Client: The target is a RelE/StbE family mRNA interferase toxin from a type II toxin-antitoxin system of Candidatus Collierbacteria.

Its sequence: MEIEYPKRFLKAVRNLPLSEQLLLSQKIEIFKNNPQDPKLKTHQLTGKLKHIHSFSLTHSKRVLFVINDSKYIFIAVGSHDQVYR

The starting nanobody, numbered sequentially: QVQLQESGGGLEQAGDSLRLSCAASGLTVSKNALGWFRQAPGKEREFVAYIIGNIGFTYYTNSVKGRFTISRDNAKNTVYLQMNSLKPEDTAVYYCARARPGYSDNPNELFDYWGQGTQVTVSS

Predicted complex (target, then binder):
């Protein structure tokens, strides 16, 4: 499985509290094993954003990603308001 | 079974360098976050540095930034702390720890499963 972390995404991760950076690291290993693991609560967005998928980081924050040519590209992380702006 | 074994401590003079090693078994350092902590006599254990293996992040407490470097060797499954420009205030027992599985918003609970520690003593 190939996952890309664009610089913009990594900058957003750096701005998270350490606890959330550590949790993200754990969820990335779960994601590598199975992107549909129940712990991730992965779902596809709707409407204009139907190309974007989401998995849970905390119950108030999520990671957005897209799938392009068999690559997973992590594009955003944050609260609902932060990631949909 | 997870095991972390620190080594490389010793007695140094101020300005000297020393490299600590944390050999891991039962976990893969490239898939985990590991950190170095230290505890001076009569003080609480304090954070020094961490490395988050799968996203490649490192972080340092302000008092060691620019002097200490955390790194890893995936083939040896080992994390290092290179300590340059040592100061007497760096005297402490240094512990390696892994990031606690699961989630906690309590900073005191972010790392668990500590090694035995290795003594670093820096004389003026």
């Amino acid at each position: 499985m190939e996952i890309e972390y664009p610089k913009r995404f990594l900058k957003a991760v750096r701005n998270l509290p350490l606890s959330e950076q550590l949790l993200l690291s754990q969820k990335i290993e779960i994601f590598k094993n199975n992107p549909q693991d129940p712990k991730l609560k992965t779902h596809q967005l709707t409407g204009k954003l139907k190309h974007i998928h989401s998995f849970s980081l905390t119950h108030s924050k999520r990671v957005l990603f897209v799938i392009n040519d068999s690559k997973y590209i992590f594009i955003a992380v944050g609260s609902h308001d932060q990631v949909y702006r | 079974q997870v095991q972390l074994q620190e080594s490389g401590g010793g007695l140094e003079q101020a300005g000297d360098s020393l490299r600590l090693s944390c050999a891991a078994s039962g976990l893969t350092v490239s898939k985990n976050a590991l950190g170095w902590f230290r505890q001076a006599p009569g003080k609480e254990r304090e954070f020094v540095a961490y490395i988050i293996g799968n996203i490649g992040f490192t972080y340092y407490t302000n008092s060691v930034k620019g002097r200490f470097t955390i790194s890893r060797d995936n083939a040896k499954n080992t994390v290092y702390l290179q300590m340059n420009s040592l100061k007497p205030e760096d005297t402490a027992v240094y512990y390696c720890a892994r990031a606690r599985p699961g989630y906690s918003d309590n900073p005191n609970e972010l790392f668990d499963y500590w090694g035995q520690g290795t003594q670093v003593t820096v004389s003026s």

Consultant: All structures and binding outcomes here are computed predictions, with nothing measured in an assay.

Client: What happens with binder alanine 99 to isoleucine and glycine 102 to arginine?

Consultant: Predicted affinity falls sharply. Originally, in CDR3, Ala99 rests against target Leu22 and the Gly102 backbone hydrogen-bonds to target Gln26. The variant has no reliable binding arrangement. Added bulk may crowd this helix, though neither mutation can be blamed alone.

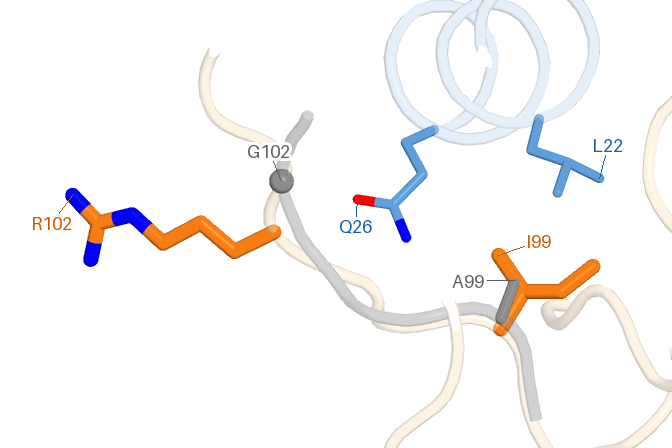
Alanine 99 to isoleucine and glycine 102 to arginine, with old side chains gray, new ones orange, and target Leu22 and Gln26 blue. Each close-up shows one of several predicted models, with close polar atoms joined by dashes; the text follows the consensus of the predictions, so the two can differ.

Client: And alanine 99 to glycine with aspartate 105 to asparagine?

Consultant: This comes out ahead in the prediction and becomes the running best. Gly99 only grazes target Leu22, and Asn105 loses aspartate's faint contact with target Ser19. Some other contacts disappear, but binder Ile55 gains target Leu24 and Ile28, and binder Pro101 gains target Leu23. Removing a methyl group and a charge may let the loops resettle.

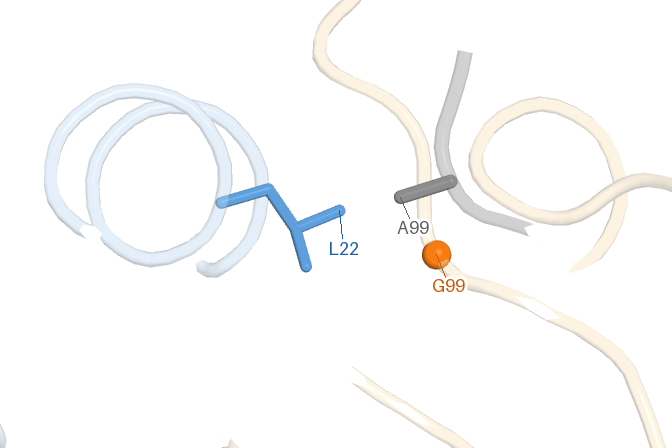
Alanine 99 to glycine beside target Leu22.

Client: What about tyrosine 50 to phenylalanine, asparagine 54 to aspartate, tyrosine 59 to aspartate and glycine 102 to phenylalanine?

Consultant: Together they are predicted to weaken binding greatly. In CDR2, Phe50 lacks the hydroxyl that bonds to target Gln21. Asp54 trades hydrogen bonds with target Ser25 and Glu29 for one with Tyr5 and a salt bridge with Lys32, but nearby Glu29 probably repels it. Binder positions 59 and 102 remain peripheral.

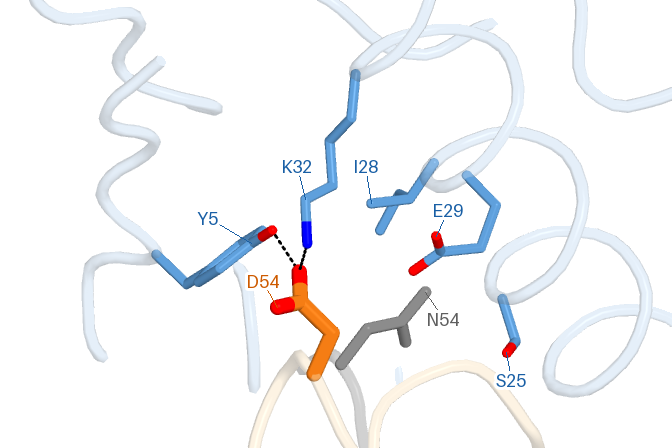
Asparagine 54 to aspartate among target Tyr5, Ser25, Glu29 and Lys32.

Client: Isoleucine 52 to arginine with tyrosine 59 to phenylalanine?

Consultant: The pair is predicted to be strongly deleterious, leaving no convincing complex. In the running best, Ile52 lies against target Gln21, while Tyr59 merely brushes target Arg14. A long, charged arginine may fit isoleucine's place poorly.

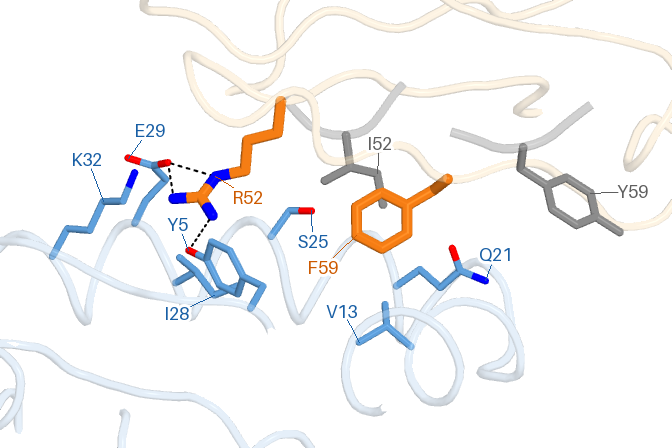
Isoleucine 52 to arginine and tyrosine 59 to phenylalanine, with target residues including Gln21 and Ser25.

Client: Tyrosine 50 to arginine, tyrosine 59 to valine, glycine 99 to phenylalanine and leucine 110 to glutamine?

Consultant: This variant comes out far behind in the prediction, with its placement uncertain. Binder Tyr50 and Leu110 normally both cover target Leu18, and more polar replacements plausibly suit that greasy side chain badly.

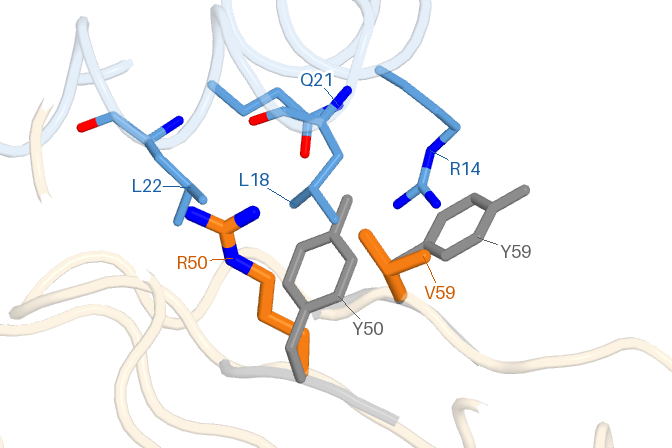
Tyrosine 50 to arginine and tyrosine 59 to valine, overlaid on the earlier pose with target Arg14, Leu18, Gln21 and Leu22.

Client: How about alanine 33 to valine and phenylalanine 57 to tyrosine?

Consultant: Predicted affinity rises, making this the running best. In CDR1, Val33 packs against target Leu22, which alanine hardly reaches. Tyr57 keeps the ring's contacts with target Val13 and Arg14 but loses Gln21. Better covering of Leu22 is a plausible cause, although the mutations are not separated.

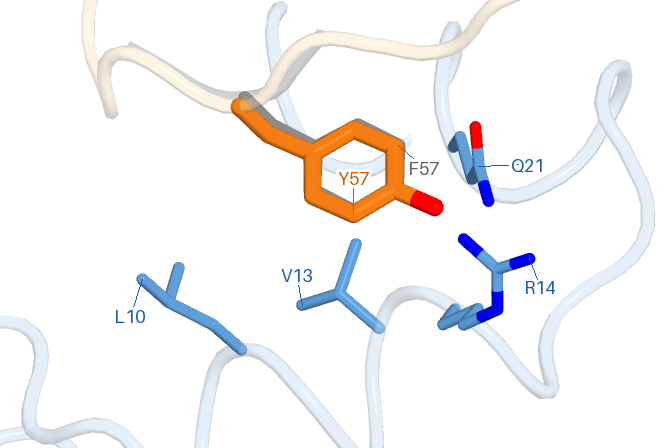
Phenylalanine 57 to tyrosine near target Leu10, Val13, Arg14 and Gln21.

Client: Lysine 31 to tyrosine, tyrosine 50 to serine, asparagine 54 to histidine and leucine 110 to asparagine?

Consultant: These are expected to reduce affinity severely, and no dependable pose emerges. Several supports change at once: Lys31 against target Glu29, Asn54 bonding to target Ser25 and Glu29, and Tyr50 and Leu110 over target Leu18.

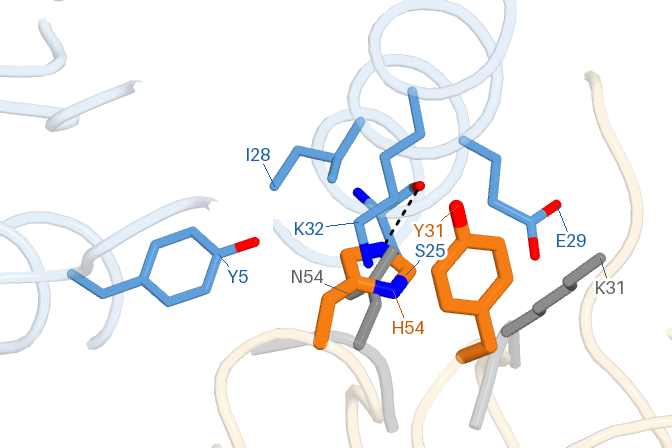
Asparagine 54 to histidine and lysine 31 to tyrosine, with target Ser25, Glu29 and Lys32.

Client: Asparagine 106 to aspartate with leucine 110 to alanine?

Consultant: They are predicted to be neutral, so the running best stands. Ala110 keeps target Leu18 but gives up Ser19 and Leu22, while position 106 now skims Leu18. New hydrogen bonds from binder Gly102 and Asn105 to the target backbone may offset the lost packing.

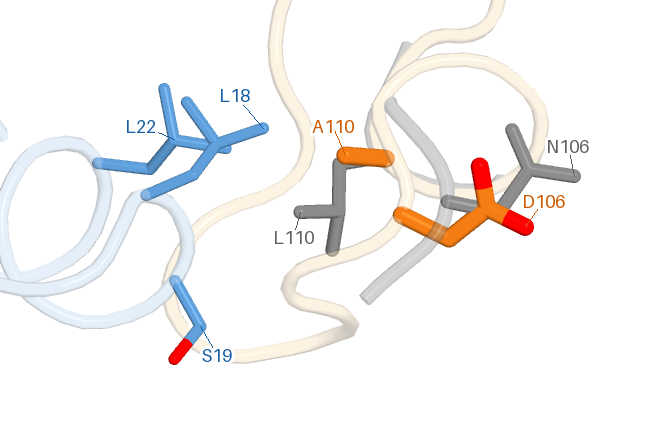
Leucine 110 to alanine and asparagine 106 to aspartate near target Leu18, Ser19 and Leu22.

Client: Tyrosine 57 to phenylalanine, glycine 99 to alanine, arginine 100 to glycine and asparagine 106 to aspartate?

Consultant: Predicted affinity falls. Phe57 regains target Gln21, but positions 99 and 100 lose their light touch on target Leu22. Binder Lys31 and Asn54 also stop packing against target Glu29 and Ile28, respectively. With hydrogen bonds gained elsewhere, the contacts offer no clear explanation.

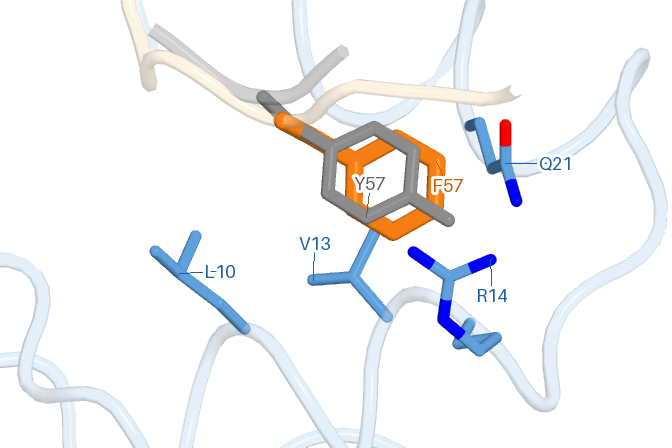
Tyrosine 57 to phenylalanine beside target Val13, Arg14 and Gln21.

Client: What do tyrosine 59 to arginine and glycine 99 to phenylalanine do?

Consultant: They are predicted to weaken binding, although both previously marginal positions gain contacts. Arg59 bonds to the backbone of target Arg14, but brings two positive charges together. Phe99 presses on target Leu18 and Leu22, while binder Pro101 loses target Leu22, Leu23 and Gln26, perhaps displaced by the ring.

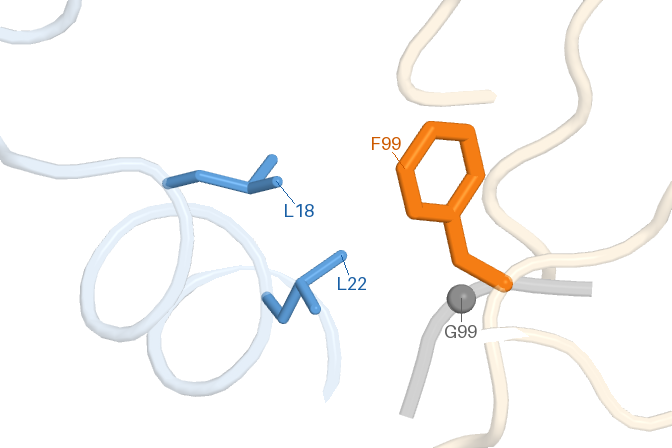
Glycine 99 to phenylalanine with target Leu18 and Leu22.

Client: Tyrosine 50 to aspartate, tyrosine 57 to arginine, glycine 99 to threonine and proline 101 to asparagine?

Consultant: The prediction puts this far behind, without a trustworthy pose. It removes the aromatic rings covering target Leu18, Val13 and Arg14, and the proline against target Leu22. Charged or polar groups probably replace that packing poorly.

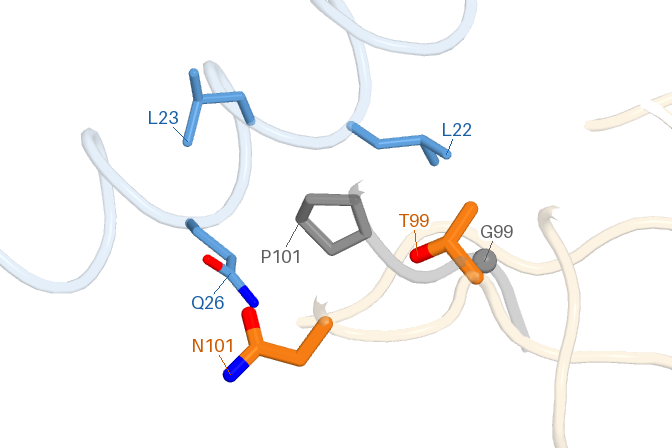
Proline 101 to asparagine and glycine 99 to threonine, overlaid on the earlier pose with target Leu22, Leu23 and Gln26.

Client: Glycine 53 to alanine, arginine 100 to leucine, tyrosine 103 to aspartate and leucine 110 to alanine?

Consultant: This set is expected to enhance affinity and becomes the running best. Position 53 stays out of contact, 100 still grazes target Leu22, Asp103 now brushes target Ser19, and Ala110 retreats from target Leu18, Ser19 and Leu22. The benefit may be indirect: binder Asn105 bonds to the backbone of target Leu18 and Ser19, and binder Ile55 reaches target Leu10.

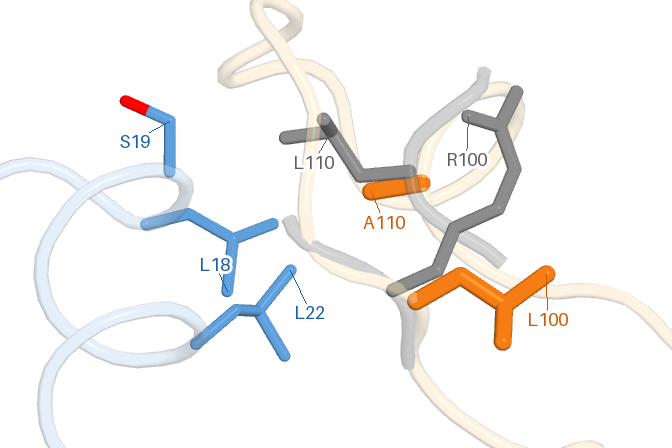
Leucine 110 to alanine and arginine 100 to leucine, with target Leu18, Ser19 and Leu22.

Client: Tyrosine 50 to histidine with isoleucine 55 to glutamine?

Consultant: Predicted affinity drops steeply, and the binder has no clear placement. Ile55 normally lies on target Tyr5, Leu10 and Val13, a hydrophobic patch unlikely to favor glutamine. The shorter histidine may also miss tyrosine's bond to target Gln21.

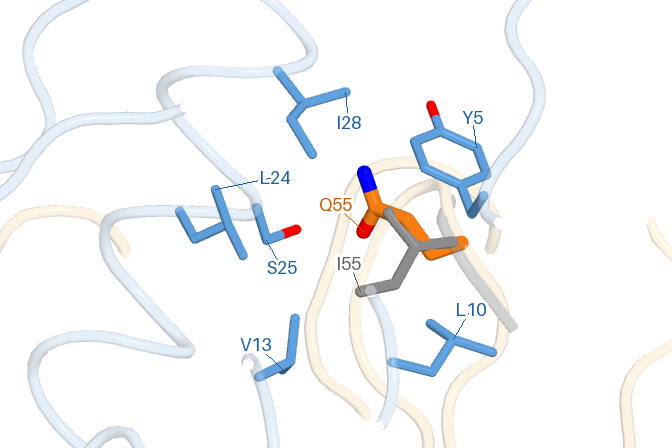
Isoleucine 55 to glutamine, overlaid on the earlier pose with target residues including Tyr5, Leu10 and Val13.

Client: Alanine 53 to glycine and leucine 100 to glutamine?

Consultant: Predicted affinity is essentially unchanged, and the running best stays. Position 53 still lacks stable contact, and Gln100 skims target Leu22 as leucine does. This hints that the preceding gain owes little to Ala53 or to leucine specifically at 100.

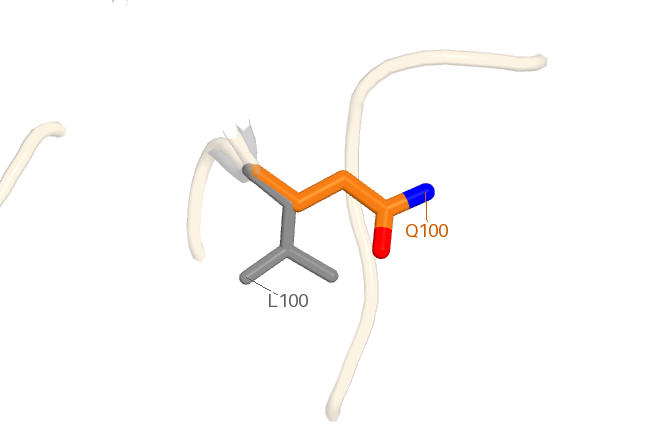
Leucine 100 to glutamine, with no target residue close enough to draw.

Client: Threonine 58 to aspartate, leucine 100 to phenylalanine, proline 101 to glycine and glycine 102 to proline?

Consultant: The combination is predicted to be highly deleterious. Phe100 gains a backbone hydrogen bond to target Gln26, but Gly101 loses proline's packing on target Leu22 and Gln26. Contacts at binder positions 58 and 102 remain negligible. Shifting the proline may also distort CDR3.

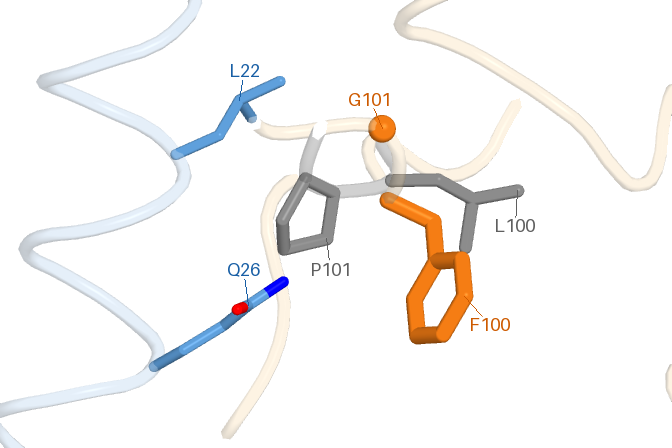
Proline 101 to glycine and leucine 100 to phenylalanine beside target Leu22 and Gln26.

Client: Serine 30 to arginine with alanine 110 to glutamate?

Consultant: These are expected to reduce affinity greatly. Ser30 lightly touches target Glu29, whereas Arg30 approaches the like-charged target Lys32. Glu110 lies closer than alanine to target Leu18 and Leu22, probably a costly setting for a charge. Binder Asn54 also loses a hydrogen bond to target Ser25.

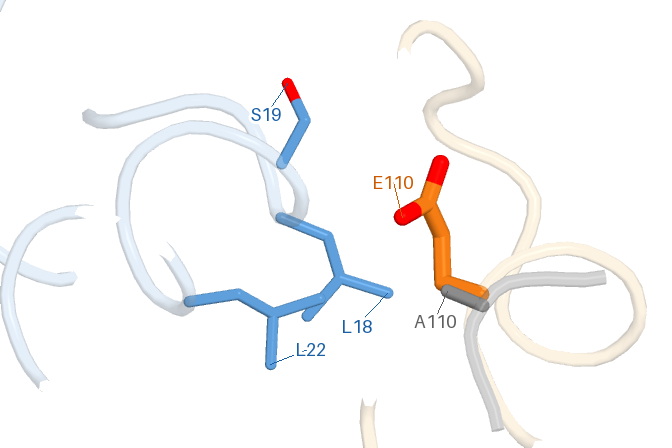
Alanine 110 to glutamate near target Leu18, Ser19 and Leu22.

Client: Which design is best overall?

Consultant: The one carrying Val33, Ala53, Tyr57, Gly99, Leu100, Asp103, Asn105 and Ala110. It comes out far ahead of the start in the prediction, with a confidently modelled interface.

Its sequence: QVQLQESGGGLEQAGDSLRLSCAASGLTVSKNVLGWFRQAPGKEREFVAYIIANIGYTYYTNSVKGRFTISRDNAKNTVYLQMNSLKPEDTAVYYCARGLPGDSNNPNEAFDYWGQGTQVTVSS

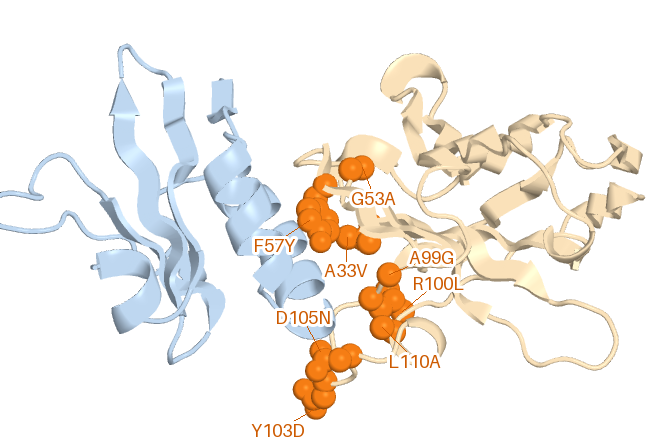
The final complex, with the target pale blue, the binder pale orange and mutated side chains as orange spheres.

Client: So what does this target want from a binder?

Consultant: The predictions favor hydrophobic cover for its helices, edged by neutral hydrogen-bonding groups. CDR2 supplies much of it: Tyr50 for target Leu18 and Gln21, Ile52 for target Gln21, Asn54 for target Ser25 and Glu29, Ile55 for target Tyr5, Leu10 and Val13, and an aromatic residue at 57 for target Val13 and Arg14.

Binder Val33 and Pro101 cover target Leu22, with tiny Gly99 nearby. Binder Lys31 meets target Glu29, binder Pro107 rests on target Leu18, and binder Asn105 bonds to the target backbone. Position 110 accepts alanine or leucine, and 100 accepts leucine or glutamine.

The predictions argue against replacing Tyr50, enlarging Gly99, moving Pro101, or placing charges against the target's leucines or its like charges. Since every variant combines mutations, these preferences at single positions remain inferences.